User: What chemical problem does the Hpt domain-containing protein from Pacificibacter pose for a nanobody?

Target: MINKKHSQTAIEQKLAQTLERTKQRFIVDLNHKIAEIETIQILIQNETERQNALARLAFITHRFSGIAATLGLQSIGDCAAEIEQQIASFIQTPTQLSILSGRIEKLLDLMEDAIVKAL

Starting nanobody: QVQLVESGGGSVQPGESLRLSCQASGRLDRFSSMAWYRQAPGKQRELVARIRSSGSRSYGDSAWGRFTISRDNTRNTVYLQMTSLNVEDTAVYYCNGRLSVDGDDDDPNLYWGRGTQVTVSS

This is the structural model for those sequences.
């Protein structure tokens, strides 16, 4: 009979390895997402492009808010959730767009810092 | 190959000011962001300031209200103006730049200078 404590430790070690691999893949992908979000930041200033760009941003931030905290990147997840909620509330005024742009800048800073710290 | 060279470090007394410079070997406008990081002995490297190609600036908690990042594209140089220095600002200061990523490259395209020492002591 396998010792319950020994089996539990082996399972915990496997889970930790899986989470670390998932985190490293997420961080590698952050570089591509930074470029995509920088493009979105330009496009939201153009009335014709804005709605499609906001939809792309909502998708990215939804994914970040769903997984980043589990990977130990809580600040990215929280910032992404704020952006997602603002998009869901509709962006109608220049003030709202300015607030969104500021949140996007903060998200980009957090993403870049995560890349730097992982290297 | 891109190179970043820091200068302007030195020894100063508390309350004094220093200006750090980071000169890039290529065109500065090819970087999507430029940043200053610092590392004190026994501590992790921390963000001091970042400036993006958009002109947006952000500051780490330790730098807030005292430091200013700026860029001069004609001189290919990024500056960090530091004021009201205190002993906790003693560190090696590193210039960091991130080039714009083409869509298929998994490389973060991060470039670092060798660092410049700032020492604040009475």
């Amino acid at each position: 009979m396998i010792n319950k404590k020994h089996s539990q430790t082996a399972i915990e070690q496997k889970l930790a390895q899986t989470l670390e691999r998932t985190k490293q893949r997420f961080i590698v992908d952050l570089n591509h997402k930074i470029a995509e979000i920088e493009t979105i930041q330009i496009l939201i200033q153009n009335e014709t492009e804005r709605q499609n760009a906001l939809a792309r941003l909502a998708f990215i931030t939804h994914r970040f808010s769903g997984i980043a905290a589990t990977l130990g990147l809580q600040s990215i997840g929280d910032c992404a959730a704020e952006i997602e909620q603002q998009i869901a509330s509709f962006i109608q005024t220049p003030t709202q767009l300015s607030i969104l742009s500021g949140r996007i800048e903060k998200l980009l800073d957090l993403m870049e810092d995560a890349i730097v710290k992982a290297l | 190959q891109v190179q970043l060279v820091e200068s302007g470090g030195g020894s100063v007394q508390p309350g004094e000011s220093l200006r750090l410079s980071c000169q890039a070997s290529g065109r500065l406008d090819r970087f999507s962001s430029m940043a200053w990081y610092r590392q004190a002995p026994g501590k992790q490297r921390e963000l001091v300031a970042r400036i993006r190609s958009s002109g947006s600036r952000s500051y780490g908690d330790s730098a807030w209200g005292r430091f200013t990042i700026s860029r001069d594209n004609t001189r290919n140089t990024v500056y960090l103006q530091m004021t009201s220095l205190n002993v906790e600002d003693t560190a090696v200061y590193y210039c960091n730049g991130r080039l714009s990523v083409d869509g298929d490259d998994d490389d973060p395209n991060l470039y670092w200078g060798r660092g410049t020492q700032v020492t604040v002591s009475s």

Reply: The site is largely helical and mixes charged, polar and hydrophobic side chains. A binder must cover it while compensating polar groups for the water they lose. All structures and binding verdicts here are computed, not measured. Numbering runs sequentially along each chain, without an antibody scheme. Each mutant is compared with the template, the best design so far.

User: What does Gly103Ala + Asp105Glu do in the nanobody's CDR3?

Reply: Predicted binding is essentially unchanged, so the template stays. Both positions hydrogen-bond to target His32 through their backbone before and after, which may explain the tolerance.

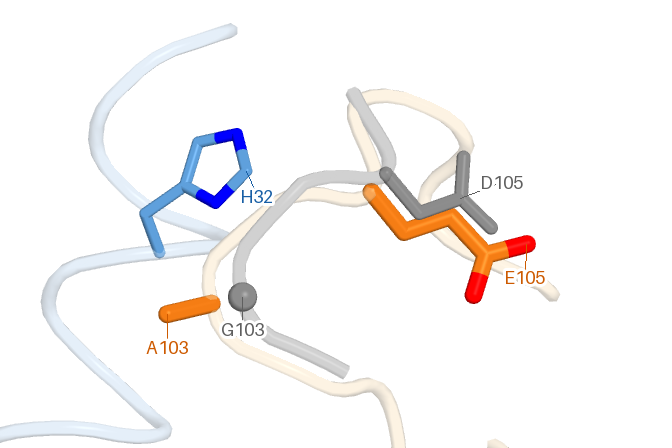
Gly103Ala + Asp105Glu near His32, with old side chains gray, new ones orange and target residues blue. Only one of the repeated predictions is pictured each time, with dashes for its possible hydrogen bonds; some don't hold up in repeat predictions, and the text doesn't count them.

User: And Arg98Lys + Leu110Glu, also in CDR3?

Reply: The modelled interface deteriorates sharply, leaving no reliable pose. In the template, Arg98 hydrogen-bonds to target Asn31, rests against Ile34 and forms salt bridges with Glu38 and Glu112, while Leu110 touches target Val116. Lysine offers fewer hydrogen-bond donors, and glutamate brings charge to a hydrophobic contact. Either could be responsible.

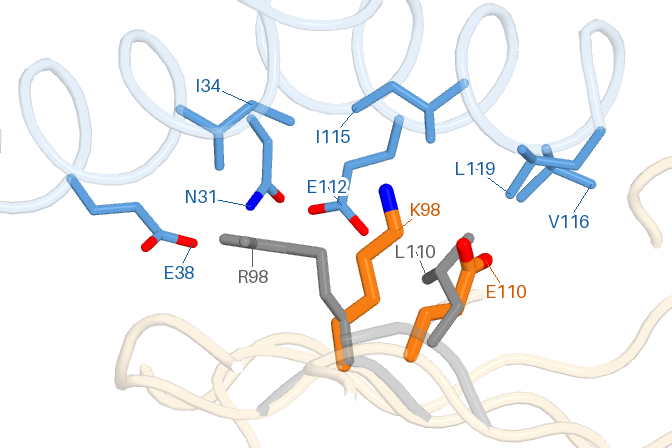
Arg98Lys + Leu110Glu overlaid on the template pose, near target Asn31, Glu38, Glu112 and Val116.

User: What about Arg52Phe + Asp102Ser + Asp105Glu?

Reply: This is a far poorer predicted binder, with no dependable placement. Arg52 in CDR2 pairs with target Glu38, Glu105, Asp109 and Glu112, and also contacts Leu108. Phenylalanine cannot balance those charges, making it the likeliest cause: binder Asp102 has no stable contact, and Asp105Glu was tolerated earlier.

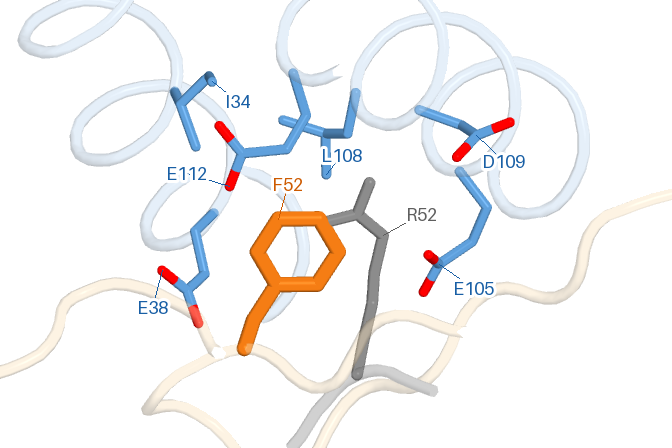
Arg52Phe among target Glu38, Glu105, Asp109 and Glu112.

User: How does Arg50Tyr + Asp102Tyr + Leu110Ile fare?

Reply: It is predicted to impair binding severely, and its pose is uncertain. Arg50 in CDR2 forms salt bridges with target Asp109 and Glu112, which neutral tyrosine cannot reproduce. The CDR3 substitutions may also contribute.

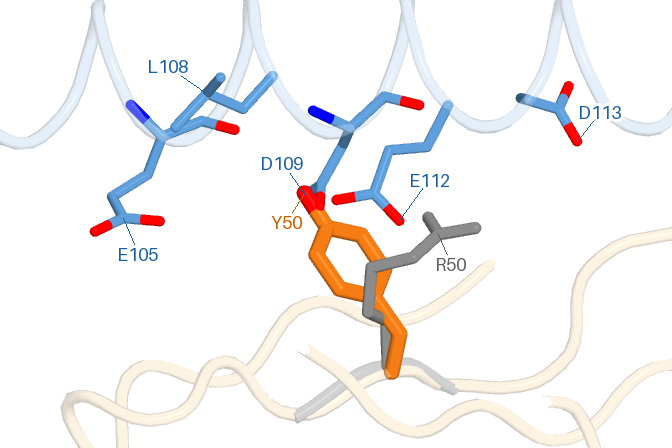
Arg50Tyr overlaid on the template pose, beside target Asp109 and Glu112.

User: And Arg50Tyr + Asp107Pro + Pro108Ile?

Reply: Again the modelled interface deteriorates greatly, with no trustworthy pose. The repeated loss of Arg50 is suggestive. However, moving a proline could also reshape CDR3, where Asp107's backbone hydrogen-bonds to target Asn31.

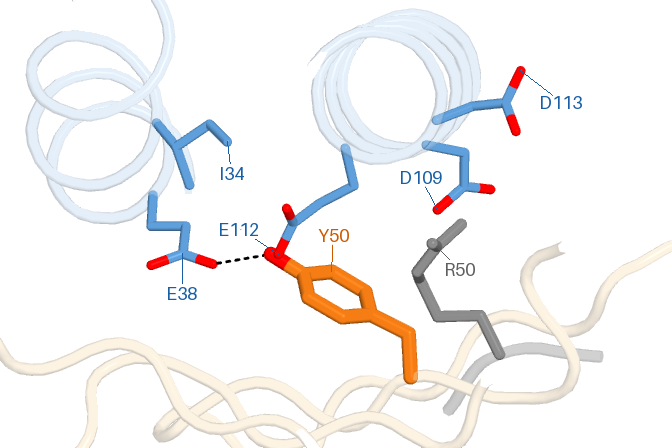
Arg50Tyr near target Asp109, Glu112 and Asp113.

User: What happens with Ser53Arg + Val101Gly?

Reply: The mutant is a better predicted binder and becomes the template. Position 53 in CDR2 has no lasting contact either way. Val101 in CDR3 only grazes target Asn31, His32 and Ala35, and glycine gives that up. Binder Arg98 gains packing against target Glu112, but the contacts don't really explain the improvement.

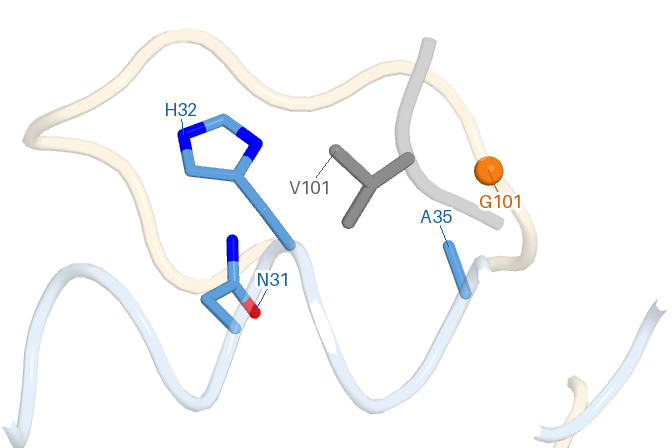
Val101Gly near target Asn31, His32 and Ala35.

User: What about Arg52Thr + Ser56His, both in CDR2?

Reply: The pair is predicted to impair binding greatly, and no convincing pose emerges. Threonine is short and neutral, so it probably leaves Arg52's acidic partners unsatisfied. Histidine's effect where Ser56 touches target Glu105 cannot be separated out.

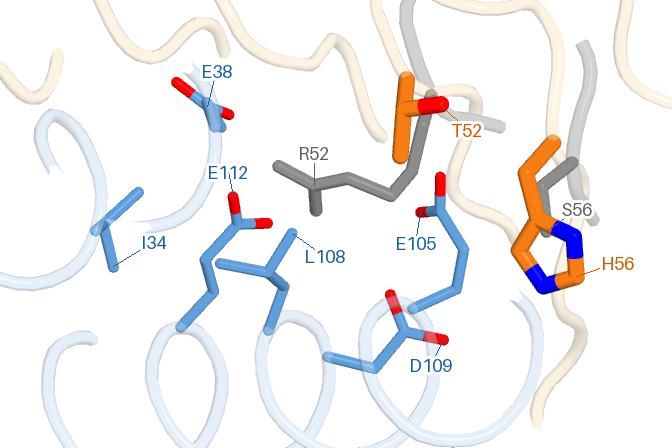
Arg52Thr + Ser56His near target Glu38, Glu105 and Glu112.

User: And Ser56Tyr + Pro108Ser?

Reply: The modelled interface improves, and both substitutions are carried forward. Serine at 56 reaches only target Glu105, whereas tyrosine also lies against Lys106, plausibly covering the aliphatic parts of both side chains. Ser108 abandons proline's faint contacts. Elsewhere, binder Arg50 gains a hydrogen bond to target Asp109's backbone, and Asp107 loses its bond to target Asn31. Neither substitution can take sole credit.

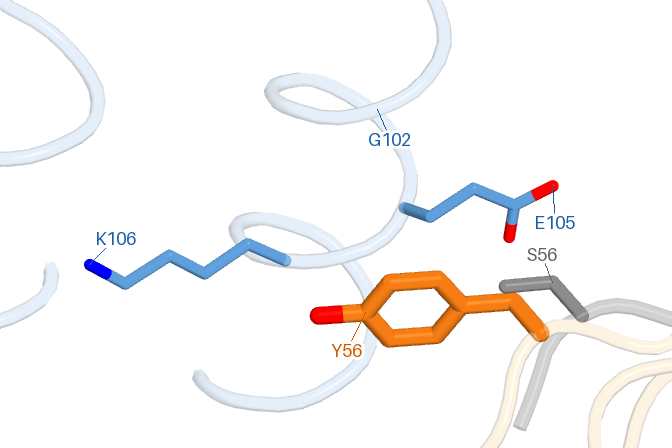
Ser56Tyr beside target Gly102, Glu105 and Lys106.

User: What does Ser32Ala + Arg52Lys do?

Reply: It gives a much poorer predicted binder. Lysine keeps the salt bridges to target Glu105 and Glu112 but loses Glu38 and the packing on Leu108. Alanine in CDR1 also removes Ser32's hydrogen bond to Glu38. Binder Arg98 trades target Asn31 and Ile34 for salt bridges with Glu38 and Glu112. Charge alone may not replace arginine's broad guanidinium group, though Ser32Ala clouds that inference.

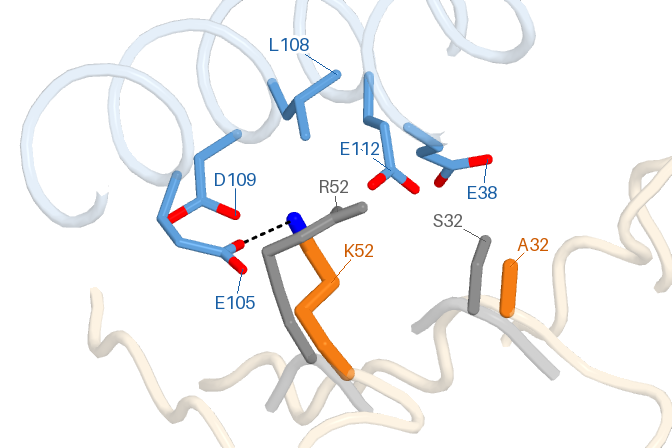
Ser32Ala + Arg52Lys near target Glu38, Glu105, Leu108 and Glu112.

User: How about Arg50Ser + Tyr56Phe?

Reply: The modelled interface deteriorates drastically, with no credible pose. Phenylalanine retains the ring that meets target Glu105 and Lys106, so suspicion falls mainly on serine, which cannot supply Arg50's salt bridges.

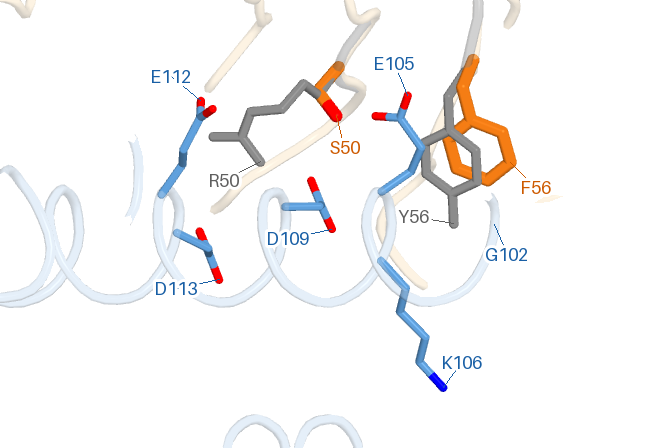
Arg50Ser + Tyr56Phe overlaid on the template pose, near target Glu105, Lys106, Asp109 and Glu112.

User: And Ser58Ala + Asp106Leu + Asn109His?

Reply: Together they are predicted to improve binding, making this the new template. Asp106 in CDR3 has no persistent contact by now, whereas leucine nestles against target Ile27, Val28, Ile115 and Leu119. Burying that hydrophobic patch is a plausible reason, though it isn't isolated. Ala58 in CDR2 exchanges a hydrogen bond to target Asp109 for packing, and binder His109 just brushes target Asn31. Binder Gly103 and Asp104 gain hydrogen bonds to target Asn31 and His32, respectively.

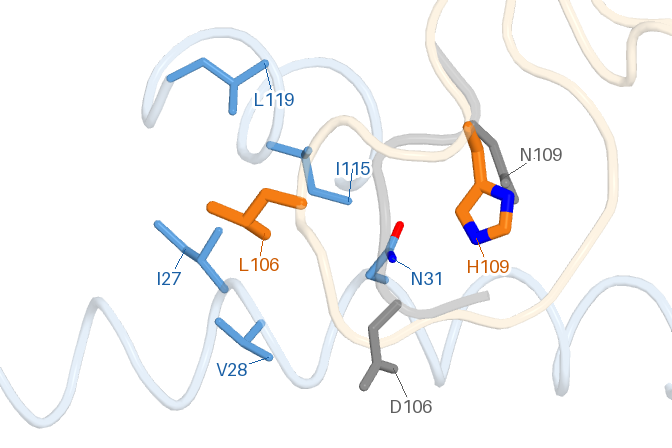
Asp106Leu + Asn109His, with the old binder overlaid on the new pose, near target Ile27, Val28, Asn31, Ile115 and Leu119.

User: What about Arg52Lys + Ser100Arg?

Reply: Predicted binding is far poorer, and the pose shifts. Lysine retains only target Glu105 among Arg52's partners. Where Ser100 skims target Glu38, arginine contacts Ala35 and hydrogen-bonds to Thr39, but binder Ser33 and Arg50 lose their polar links to target Glu112. This again suggests lysine is an inadequate stand-in.

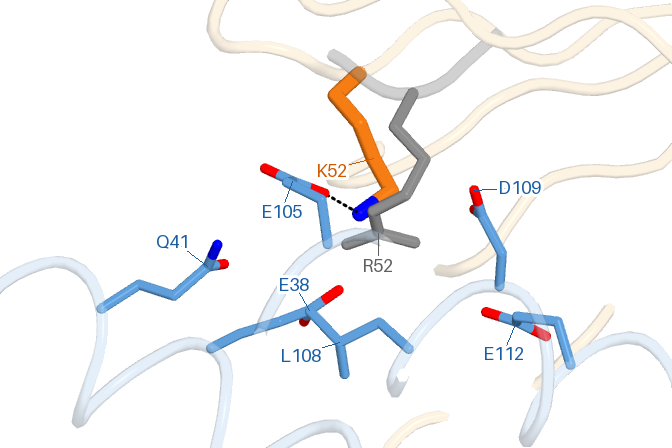
Arg52Lys near target Glu38, Glu105, Leu108 and Glu112.

User: And Arg52Gly + Asp102Gly + Asp104Tyr?

Reply: The mutant is a far poorer predicted binder that cannot be placed reliably. Glycine removes Arg52's side chain entirely. Binder Asp102 and Asp104 both hydrogen-bond to target His32 in this template, so replacing them may compound the loss.

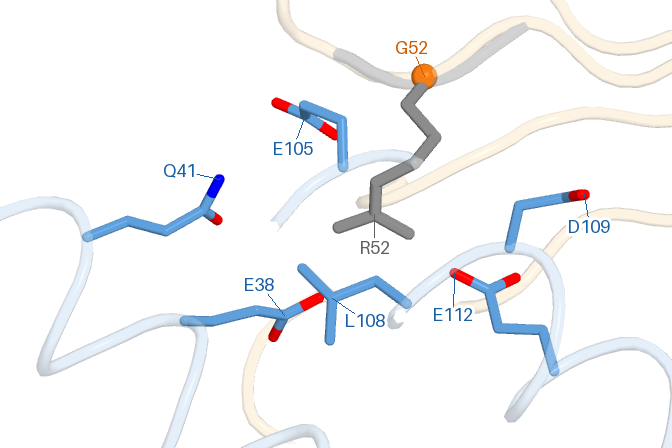
Arg52Gly overlaid on the template pose, among target Glu38, Glu105 and Glu112.

User: What does Ser33Leu + Tyr56Asp do?

Reply: The modelled interface holds about level, and the template is retained. Leucine in CDR1 replaces a hydrogen bond to target Glu112 with packing. Aspartate gives up tyrosine's contacts and sits near the like charge of target Glu105. New salt bridges, from binder Arg50 to target Glu105 and from Arg52 to target Asp109, may compensate.

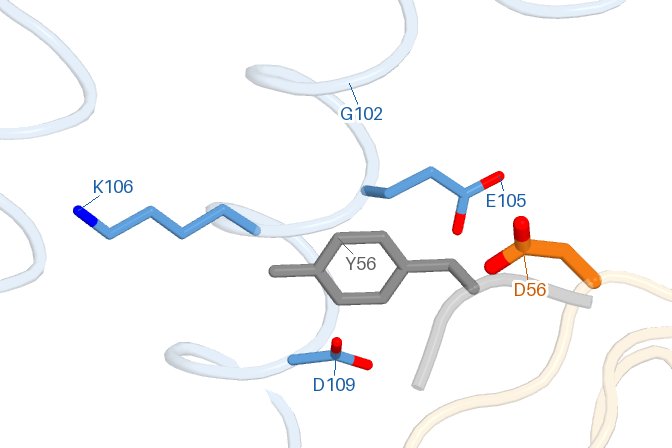
Tyr56Asp beside target Glu105, Lys106 and Asp109.

User: How does Arg50Asp + Gly103Gln + Leu106Gly fare?

Reply: It is predicted to impair binding heavily, leaving the pose unresolved. Aspartate would face target Asp109 and Glu112 with like charge, and glycine removes Leu106's hydrophobic contacts. Glutamine might also disturb Gly103's backbone bond to target Asn31. Their shares are unknown.

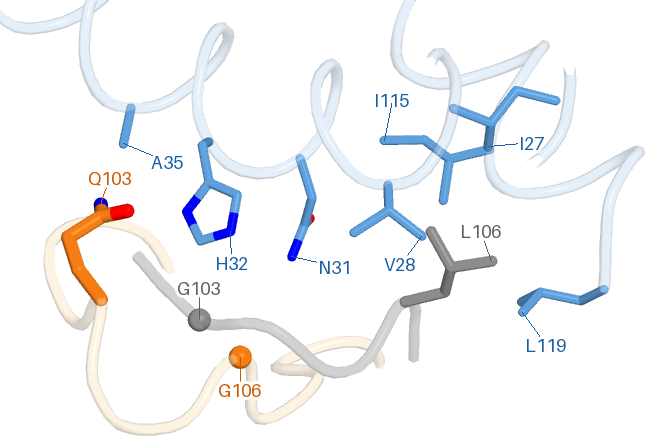
Gly103Gln + Leu106Gly overlaid on the template pose, near target Ile27, Val28, Asn31, Ile115 and Leu119.

User: And Arg98His + Ser100Asn?

Reply: This is a poorer predicted binder. Histidine preserves Arg98's contacts with target Asn31, Ile34 and Glu112 and adds a hydrogen bond to Glu112, while Asn100 bonds to target Glu38. Elsewhere, binder Arg53 and Leu110 gain contacts, but Tyr56, Asp102 and Gly103 lose some. Histidine's weaker tendency to carry charge may matter, although the contacts give no clear explanation.

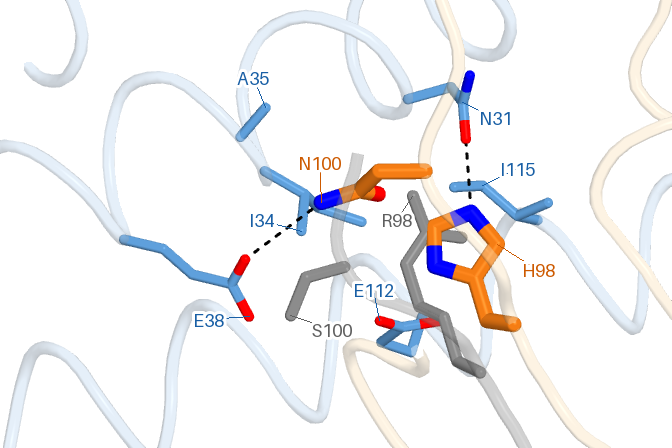
Arg98His + Ser100Asn near target Asn31, Ile34, Glu38 and Glu112.

User: Which design is best overall?

Reply: The template carrying Ser53Arg + Ser56Tyr + Ser58Ala + Val101Gly + Asp106Leu + Pro108Ser + Asn109His. It is a far better predicted binder than the start, with a confidently modelled interface.

Final nanobody: QVQLVESGGGSVQPGESLRLSCQASGRLDRFSSMAWYRQAPGKQRELVARIRRSGYRAYGDSAWGRFTISRDNTRNTVYLQMTSLNVEDTAVYYCNGRLSGDGDDLDSHLYWGRGTQVTVSS

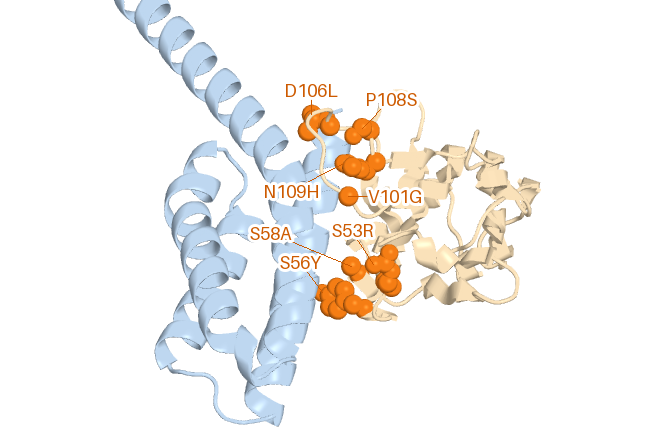
The final complex, with the target pale blue, the binder pale orange and side chains that differ from the start as orange spheres.

User: What does this target want from a binder?

Reply: The predictions favor arginines at binder positions 50 and 52, facing target Glu38, Glu105, Asp109 and Glu112. Every mutant replacing either is a far poorer predicted binder, though each carries other substitutions too. Arginine also appears preferable at 98, against target Asn31, Ile34 and Glu112.

Around that charged core, they favor a hydrophobic side chain at binder position 106 for the target's Ile27, Val28, Ile115 and Leu119 patch, and CDR3 hydrogen bonds to target Asn31 and His32. Framework Tyr37 and Trp112 cover target Val116, but are never varied. Tyrosine suits binder position 56, although that position and 33 seem adaptable.

The predictions argue against neutralizing or reversing the charge at 50 or 52, and against treating lysine as equivalent to arginine at 52 or 98.